# Nanobody design review: a bacterial SpoVT-AbrB domain-containing protein

Target, a SpoVT-AbrB domain-containing protein: MKIRILGNSLRLRLSQSEVANLAEDMHVSDSINFGGRKLIYALQGADVESISAEYNGDIITVNVPESQIREWTASEQVGFDHRQKLTDNSYLNILVEKDFACLVPRKGEEDLFPNPQEGKHK

Starting nanobody, numbered sequentially along its chain: QVQLVESGGGLVQPGRSLRLSCAASGYEIIMGRTAWYRQAPGKQRELVASILIQDYTKYADSVKGRFTISRDNGKNTVYLQMNSLKPEDTAVYYCNVRRPRYWGQGTQVTVSS

Predicted structure:
Amino acid sequence: MKIRILGNSLRLRLSQSEVANLAEDMHVSDSINFGGRKLIYALQGADVESISAEYNGDIITVNVPESQIREWTASEQVGFDHRQKLTDNSYLNILVEKDFACLVPRKGEEDLFPNPQEGKHK
Amino acid sequence: QVQLVESGGGLVQPGRSLRLSCAASGYEIIMGRTAWYRQAPGKQRELVASILIQDYTKYADSVKGRFTISRDNGKNTVYLQMNSLKPEDTAVYYCNVRRPRYWGQGTQVTVSS
């Protein structure tokens, strides 16, 4: 699972197997190990009213209503976004999407979604 | 080599409490979903409770308000606190994790006068 942080913005991108796991488990996670400390990042369908992200105890978690996860994982919809209002009246931008392979083949893209433009050009 | 060791089952009277434990090894419970399932004689295995990252929980309707799932990430252990037990709660209780998918051996809970 890819995580991108740019300003006050968080983007998660999921491979085909990760989308399938999310549909079955309502949960998908990944981590980076720094030797003595691990950063965990996760996407999960939870019993919540709206999308939110939280950072607590070296864990970044994006929580999404379970019904929205079921609909998204079962559809061709690329992704969804949300602007979470914070306590200081600023916003955290959240983007979740399916990770599509480039039109030009790259190493390590075997589990990514086929590019929608693939095969439309000679 | 994932191992899940359930404990805390037993015979109790209606209205009493039990606490089940699921100690994990070879799997970090902080990384994913852990759940308790139960299977009564002649019935299909059913979800009882699940816990996600940051302690988001889900419960079967039949146990809401009576059962509480929790975890201790430092001990790599998930708990099921079962209060106000009823004869209908009699079952083998299983701990389950995903990715890799693994089931514990189960612990028997019997609620009888």

All structures and binding outcomes described here were computed, and none was measured.

## 1. Gly32→Ser and Ile53→Met

The nanobody with Gly32→Ser in CDR1 and Ile53→Met in CDR2 ranked about the same as the starting design, which remained the parent sequence. Serine, like glycine, only grazed target His27. Methionine kept the packing against His27 and the backbone hydrogen bond to target Gln44, but traded target Ile59 for Ile40 and Ala42. One hydrophobic contact may have compensated for another.

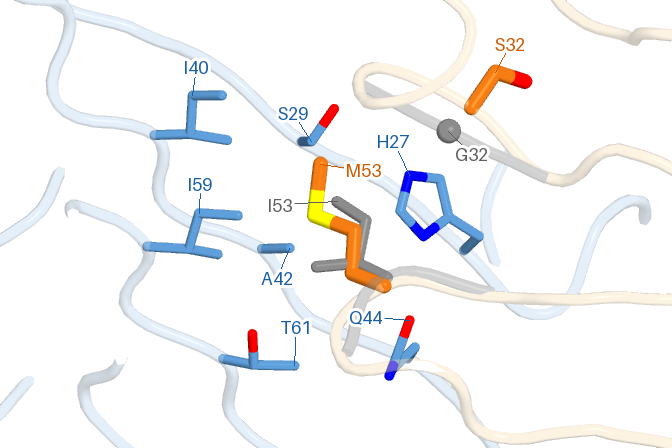
Ile53→Met and Gly32→Ser, with old side chains gray, new ones orange, and target residues including His27, Ile40, Gln44 and Ile59 blue. These views use one predicted model apiece and draw its polar contacts as dashes; the description keeps to bonds found in a majority of the models.

## 2. Leu52→His and Arg99→Ser

Leu52→His in CDR2 and Arg99→Ser in CDR3 were together predicted to impair binding. Leucine had packed against target Gln44, which histidine hardly reached. Arginine had hydrogen-bonded to target Asn21 and formed salt bridges with Glu24 and Asp25, and the short, neutral serine kept none of this. Binder Tyr56 also lost its hydrogen bonds to target Glu54 and Asn63, so the cost may have been spread across the interface.

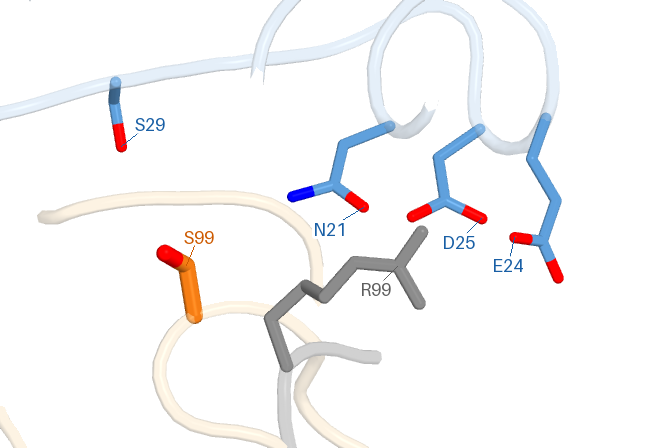
Arg99→Ser with target Asn21, Glu24 and Asp25.

## 3. Ile30→Phe and Tyr56→Phe

Combining Ile30→Phe in CDR1 with Tyr56→Phe in CDR2 gave a design that ranked far better and became the parent sequence. Phe30 stayed against target Ile59 but left Ile40. Phe56 retained the nonpolar contact with target Ala46 and Val48 and, lacking a hydroxyl, gave up the hydrogen bonds to Glu54 and Asn63.

Elsewhere, binder Arg33 settled against target Asp25 and His27, forming a salt bridge with the aspartate, while binder Glu28 lost its salt bridge and Met31 its backbone hydrogen bonds. The new fit around Arg33 may have outweighed those losses, though neither substitution could be credited alone.

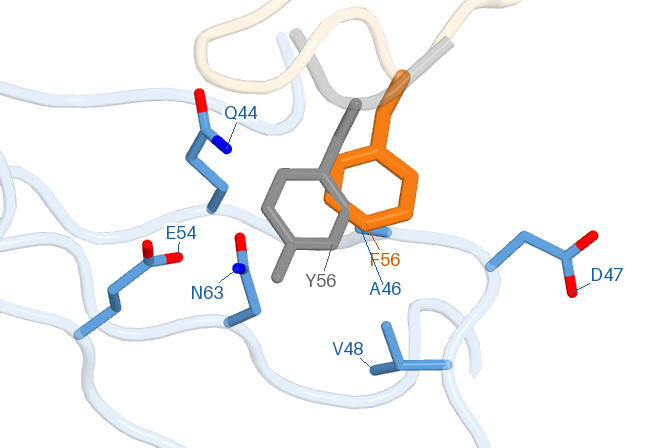
Tyr56→Phe with target Ala46, Val48, Glu54 and Asn63.

## 4. Thr34→Ser and Phe56→Tyr

With Thr34→Ser in CDR1 and Phe56→Tyr in CDR2, the design ranked far worse than the parent sequence. Position 34 made no lasting target contact in either form. Tyrosine recovered its hydrogen bonds to target Glu54 and Asn63, while binder Gln54 lost its own to Glu54. The hydroxyl may have competed for that partner, although an effect of serine on loop shape could not be excluded.

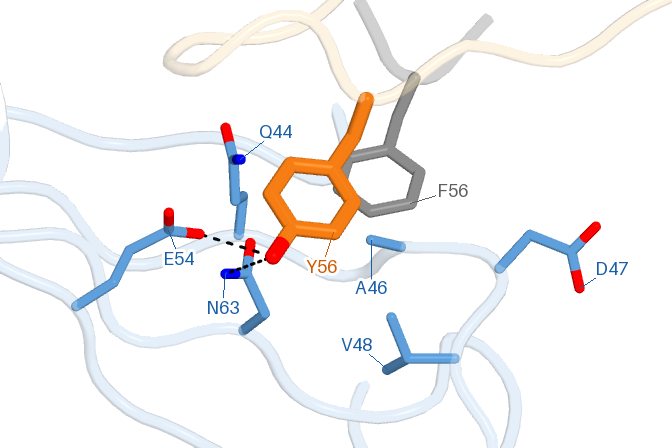
Phe56→Tyr with target Ala46, Val48, Glu54 and Asn63.

## 5. Arg33→Ile and Arg98→Lys

Arg33→Ile in CDR1, paired with Arg98→Lys in CDR3, was predicted to impair binding severely. The variant could not be placed reliably on the target. In the parent sequence, Arg33 lay against target Asp25 and His27, whereas Arg98 had no persistent partner. Isoleucine cannot form the salt bridge to Asp25, which offered a plausible but unproven explanation.

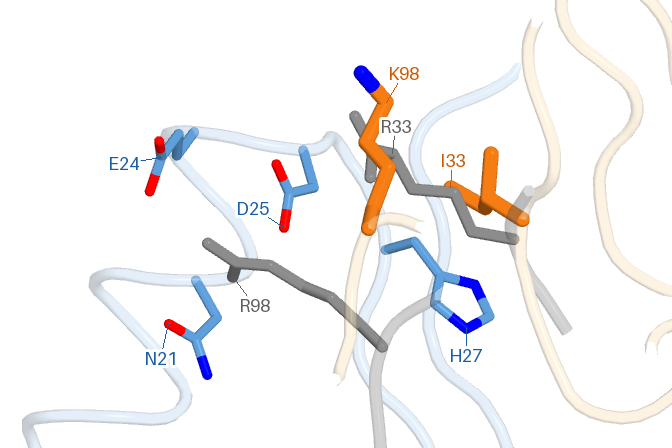
Arg33→Ile and Arg98→Lys with target Glu24, Asp25 and His27.

## 6. Phe56→Gln and Arg98→Pro

The variant carrying Phe56→Gln in CDR2 and Arg98→Pro in CDR3 ranked far worse. Polar glutamine only brushed target Ala46 and Val48, where the ring had packed, and proline made marginal contact with target Asp25 and His27. Binder Arg101 gained salt bridges to target Glu24 and Asp25. These apparently did not offset the lost packing or any strain that proline placed on the loop.

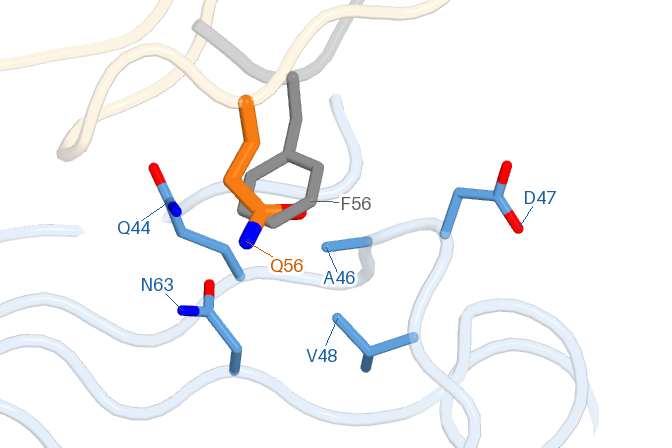
Phe56→Gln with target Ala46, Asp47, Val48 and Asn63.

## 7. Met31→Gln and Ile53→Lys

Met31→Gln in CDR1 and Ile53→Lys in CDR2 were predicted to impair binding greatly. Methionine had rested on target Ile40, and isoleucine on His27, Gln44, Ile59 and Thr61. The nanobody now adopted a different pose, with Gln31 lacking a steady partner and Lys53 skimming target Ser29 and Asp30. Polar and charged side chains probably suited the exposed isoleucines of these target strands poorly.

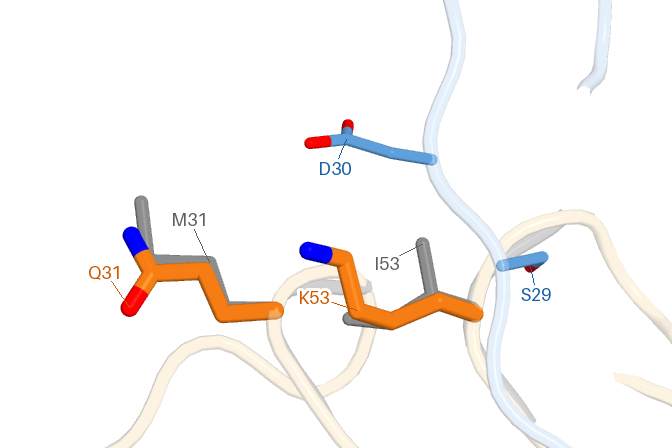
Ile53→Lys and Met31→Gln with target Ser29 and Asp30, the old binder superimposed on the new pose.

## 8. Leu52→His and Lys58→Arg

Two CDR2 substitutions, Leu52→His and Lys58→Arg, ranked far worse together. No dependable complex emerged, so the new contacts were unknown. Leucine had packed against target Met26, His27 and Gln44, and lysine had formed a salt bridge with Glu66. Histidine is more polar than leucine, while arginine keeps the charge in a bulkier group, and either change could have disturbed the fit.

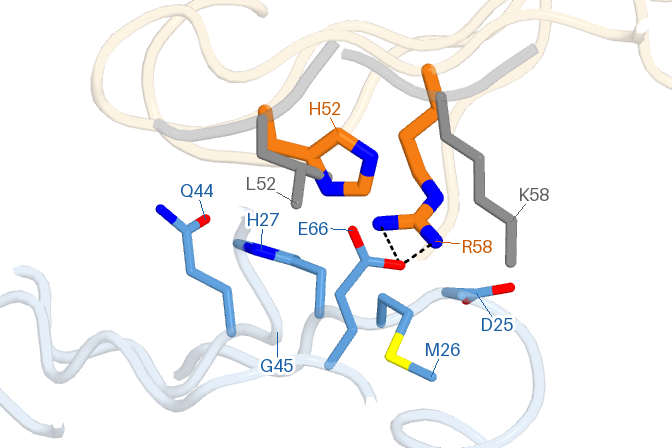
Leu52→His and Lys58→Arg with target Met26, His27, Gln44 and Glu66.

## 9. Phe30→Ile and Phe56→Arg

Introducing Phe30→Ile in CDR1 and Phe56→Arg in CDR2 was predicted to impair binding sharply. Ile30 packed against target Ile40 and Ile59. Arg56 exchanged the ring's contacts with target Ala46 and Val48 for a salt bridge to Glu54 and a hydrogen bond to Asn63.

The pose shifted, binder Glu28 regained its salt bridge to target Lys38, and binder Arg33 lost its hold on target Asp25. This resemblance to the starting design suggested that Phe30 helped set the orientation of the parent sequence.

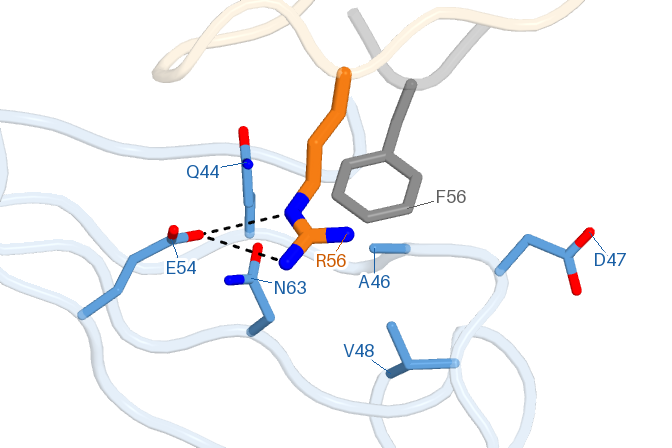
Phe56→Arg with target Ala46, Val48, Glu54 and Asn63.

## 10. Phe56→Leu and Arg98→Lys

Phe56→Leu in CDR2 with Arg98→Lys in CDR3 ranked far worse. Both substitutions preserved the general chemistry of their positions, yet the modelled placement was unreliable and the contacts could not explain the result. Leucine may have covered target Ala46 and Val48 less well than the ring, or lysine may have been less harmless than it looked.

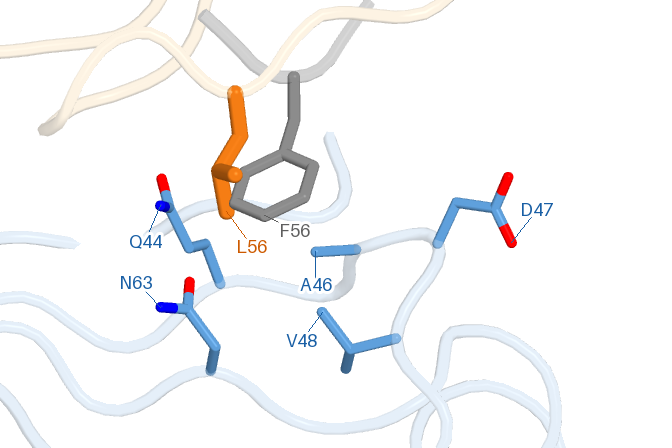
Phe56→Leu with target Ala46, Val48 and Asn63.

## 11. Arg33→Lys and Leu52→Phe

Together, Arg33→Lys in CDR1 and Leu52→Phe in CDR2 were predicted to impair binding heavily. The nanobody's position on the target was again uncertain. Lysine kept the positive charge but lacked the reach and flat guanidinium group of the arginine that had met target Asp25 and His27. Charge alone may therefore have been insufficient, although the larger ring at position 52 could also have contributed.

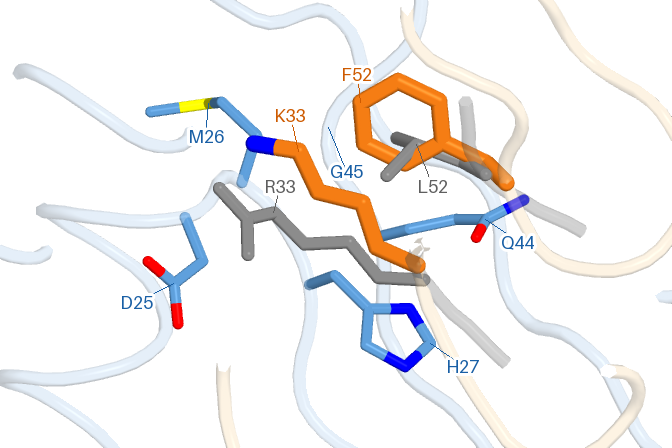
Leu52→Phe and Arg33→Lys with target Asp25, Met26, His27 and Gln44.

## 12. Arg33→Trp and Arg98→Lys

The pairing of Arg33→Trp in CDR1 and Arg98→Lys in CDR3 ranked far worse and yielded no trustworthy pose. Tryptophan offered a flat surface for target His27 but no charge for Asp25. The result fitted a need for arginine at position 33, with the caveat that Arg98→Lys had also been present in the poorly ranked designs of trials 5 and 10.

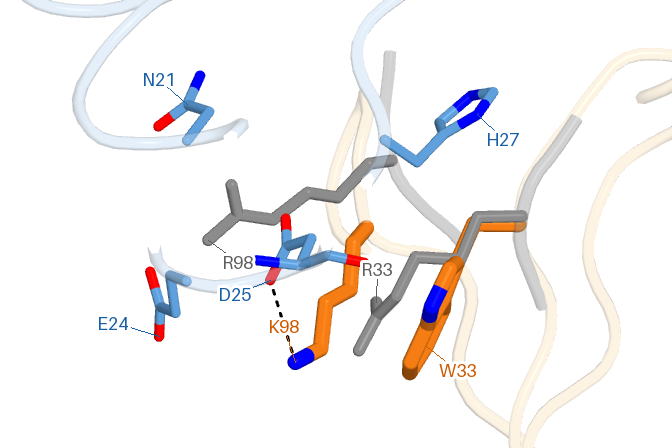
Arg33→Trp and Arg98→Lys with target Glu24, Asp25 and His27.

## 13. Leu52→Ile and Arg99→Met

Leu52→Ile in CDR2 and Arg99→Met in CDR3 were predicted to impair binding. Isoleucine, which branches closer to the backbone, kept target His27 and Gln44 but lost Met26. Position 99 touched target Asn21 only lightly before and after, and binder Arg101 gained a salt bridge to target Glu24. Reduced packing or less positive charge near that acidic patch might have accounted for the decline.

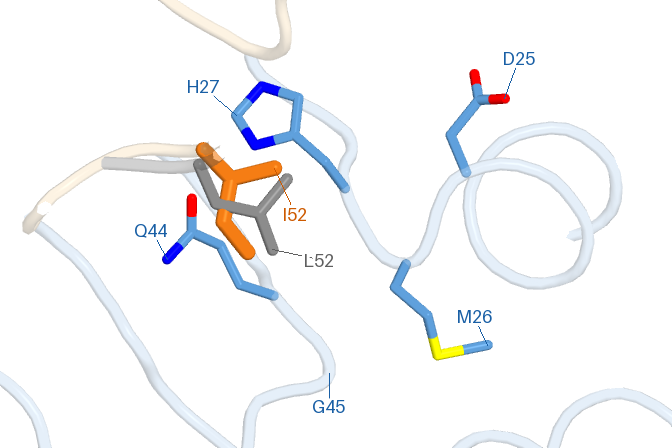
Leu52→Ile with target Met26, His27 and Gln44.

## 14. Leu52→Phe and Arg98→Ser

With Leu52→Phe in CDR2 and Arg98→Ser in CDR3, the nanobody ranked worse. Phenylalanine met target Met26, His27 and Gln44, just as leucine had. Serine added a hydrogen bond to target Asp25, and binder Arg101 formed salt bridges with target Glu24 and Asp25. These seemingly favorable contacts did not explain the outcome.

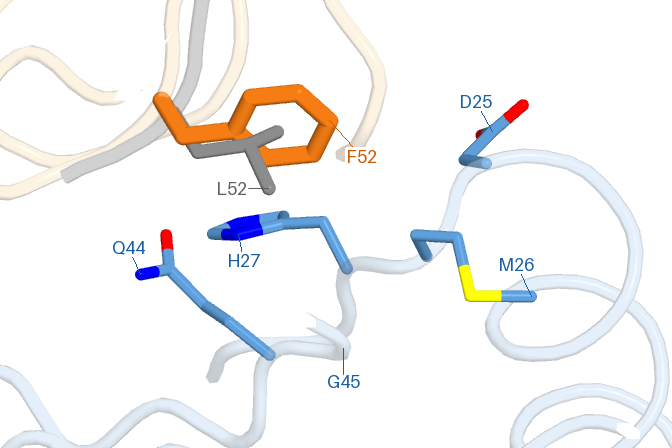
Leu52→Phe with target Met26, His27 and Gln44.

## 15. Phe56→Arg and Arg98→Gly

Phe56→Arg in CDR2 and Arg98→Gly in CDR3 were predicted to improve binding, and both entered the parent sequence. Arg56 left target Val48 but packed against Ala46 and Asn63, hydrogen-bonding to the latter. Gly98, like the arginine before it, had no stable target contact. Binder Arg101 gained salt bridges to target Glu24 and Asp25, and binder Gln54 packed against target Thr61.

Glycine may have freed CDR3 to approach the acidic patch, although the same salt bridges had appeared without an overall gain in trials 6 and 14. Arg56 had also been present in trial 9, alongside Ile30 and Arg98, so its value probably depended on the surrounding sequence.

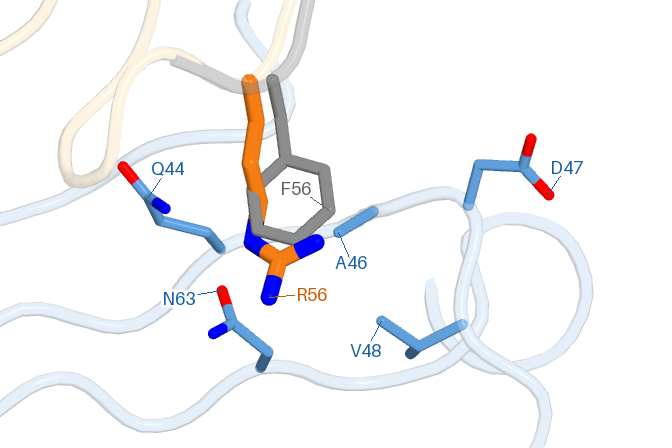
Phe56→Arg with target Ala46, Val48 and Asn63.

## 16. Arg33→Asn and Ile53→Asn

Arg33→Asn in CDR1 and Ile53→Asn in CDR2 ranked far worse than the new parent sequence. The prediction did not settle on a credible complex. Short, neutral asparagine could not reproduce the salt bridge from position 33 to target Asp25, and it was probably a poor replacement for the isoleucine that had packed against target His27, Ile59 and Thr61.

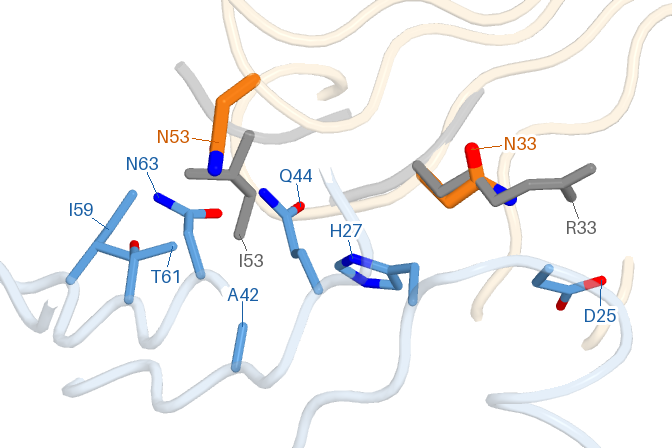
Ile53→Asn and Arg33→Asn with target Asp25, His27, Ile59 and Thr61, the variant superimposed on the earlier design's pose.

## 17. Leu52→Gln and Lys58→Tyr

Within CDR2, Leu52→Gln and Lys58→Tyr were jointly predicted to impair binding. Glutamine stayed against target Gln44 and replaced the packing on Met26 with hydrogen bonds to the backbone of Asp25 and Met26. Lysine had packed against target Met26, hydrogen-bonded to the Gly45 backbone and formed a salt bridge with Glu66, whereas tyrosine merely grazed Glu66. The new hydrogen bonds apparently did not repay the lost packing and charge pairing.

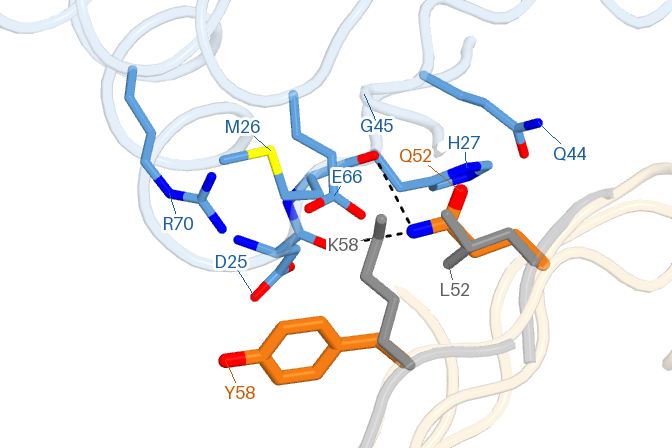
Leu52→Gln and Lys58→Tyr with target Asp25, Met26, Gln44, Gly45 and Glu66.

## The final design

The best design came from trial 15 and carried Ile30→Phe, Tyr56→Arg and Arg98→Gly relative to the start. It ranked far better than the starting nanobody, and its interface was predicted with confidence.

Final sequence: QVQLVESGGGLVQPGRSLRLSCAASGYEIFMGRTAWYRQAPGKQRELVASILIQDRTKYADSVKGRFTISRDNGKNTVYLQMNSLKPEDTAVYYCNVGRPRYWGQGTQVTVSS

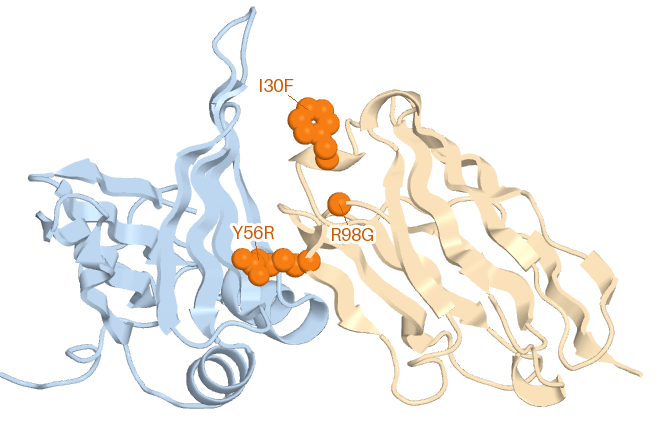
The whole final complex, with the target pale blue, the binder pale orange and side chains that differ from the start as orange spheres.

## What the predictions favored

The predictions favored hydrophobic packing supported by positive charges. In the final design, binder Phe30 and Met31 covered target Ile59 and Ile40, binder Leu52 met target Met26 and Gln44, and binder Ile53 lay against target His27, Ile59 and Thr61. Methionine appeared tolerable at position 53, whereas every design that replaced Leu52 ranked worse.

The target's acidic residues were best matched by binder Arg33 at Asp25, Lys58 at Glu66, and Arg99 and Arg101 at Glu24 and Asp25. Binder Gln54 supplied a polar amide for hydrogen bonds to target Glu54 and Asn63. With Phe30 present, position 56 did well as phenylalanine, or as arginine alongside Gly98, and both packed against target Ala46.

The predictions argued against replacing Arg33, even with lysine, placing polar side chains at positions 31 and 53, removing the charge at 58 or 99, and using lysine at 98. Added hydrogen bonds were no guarantee of a better rank. Because every trial changed two residues, these preferences remained inferences from combinations.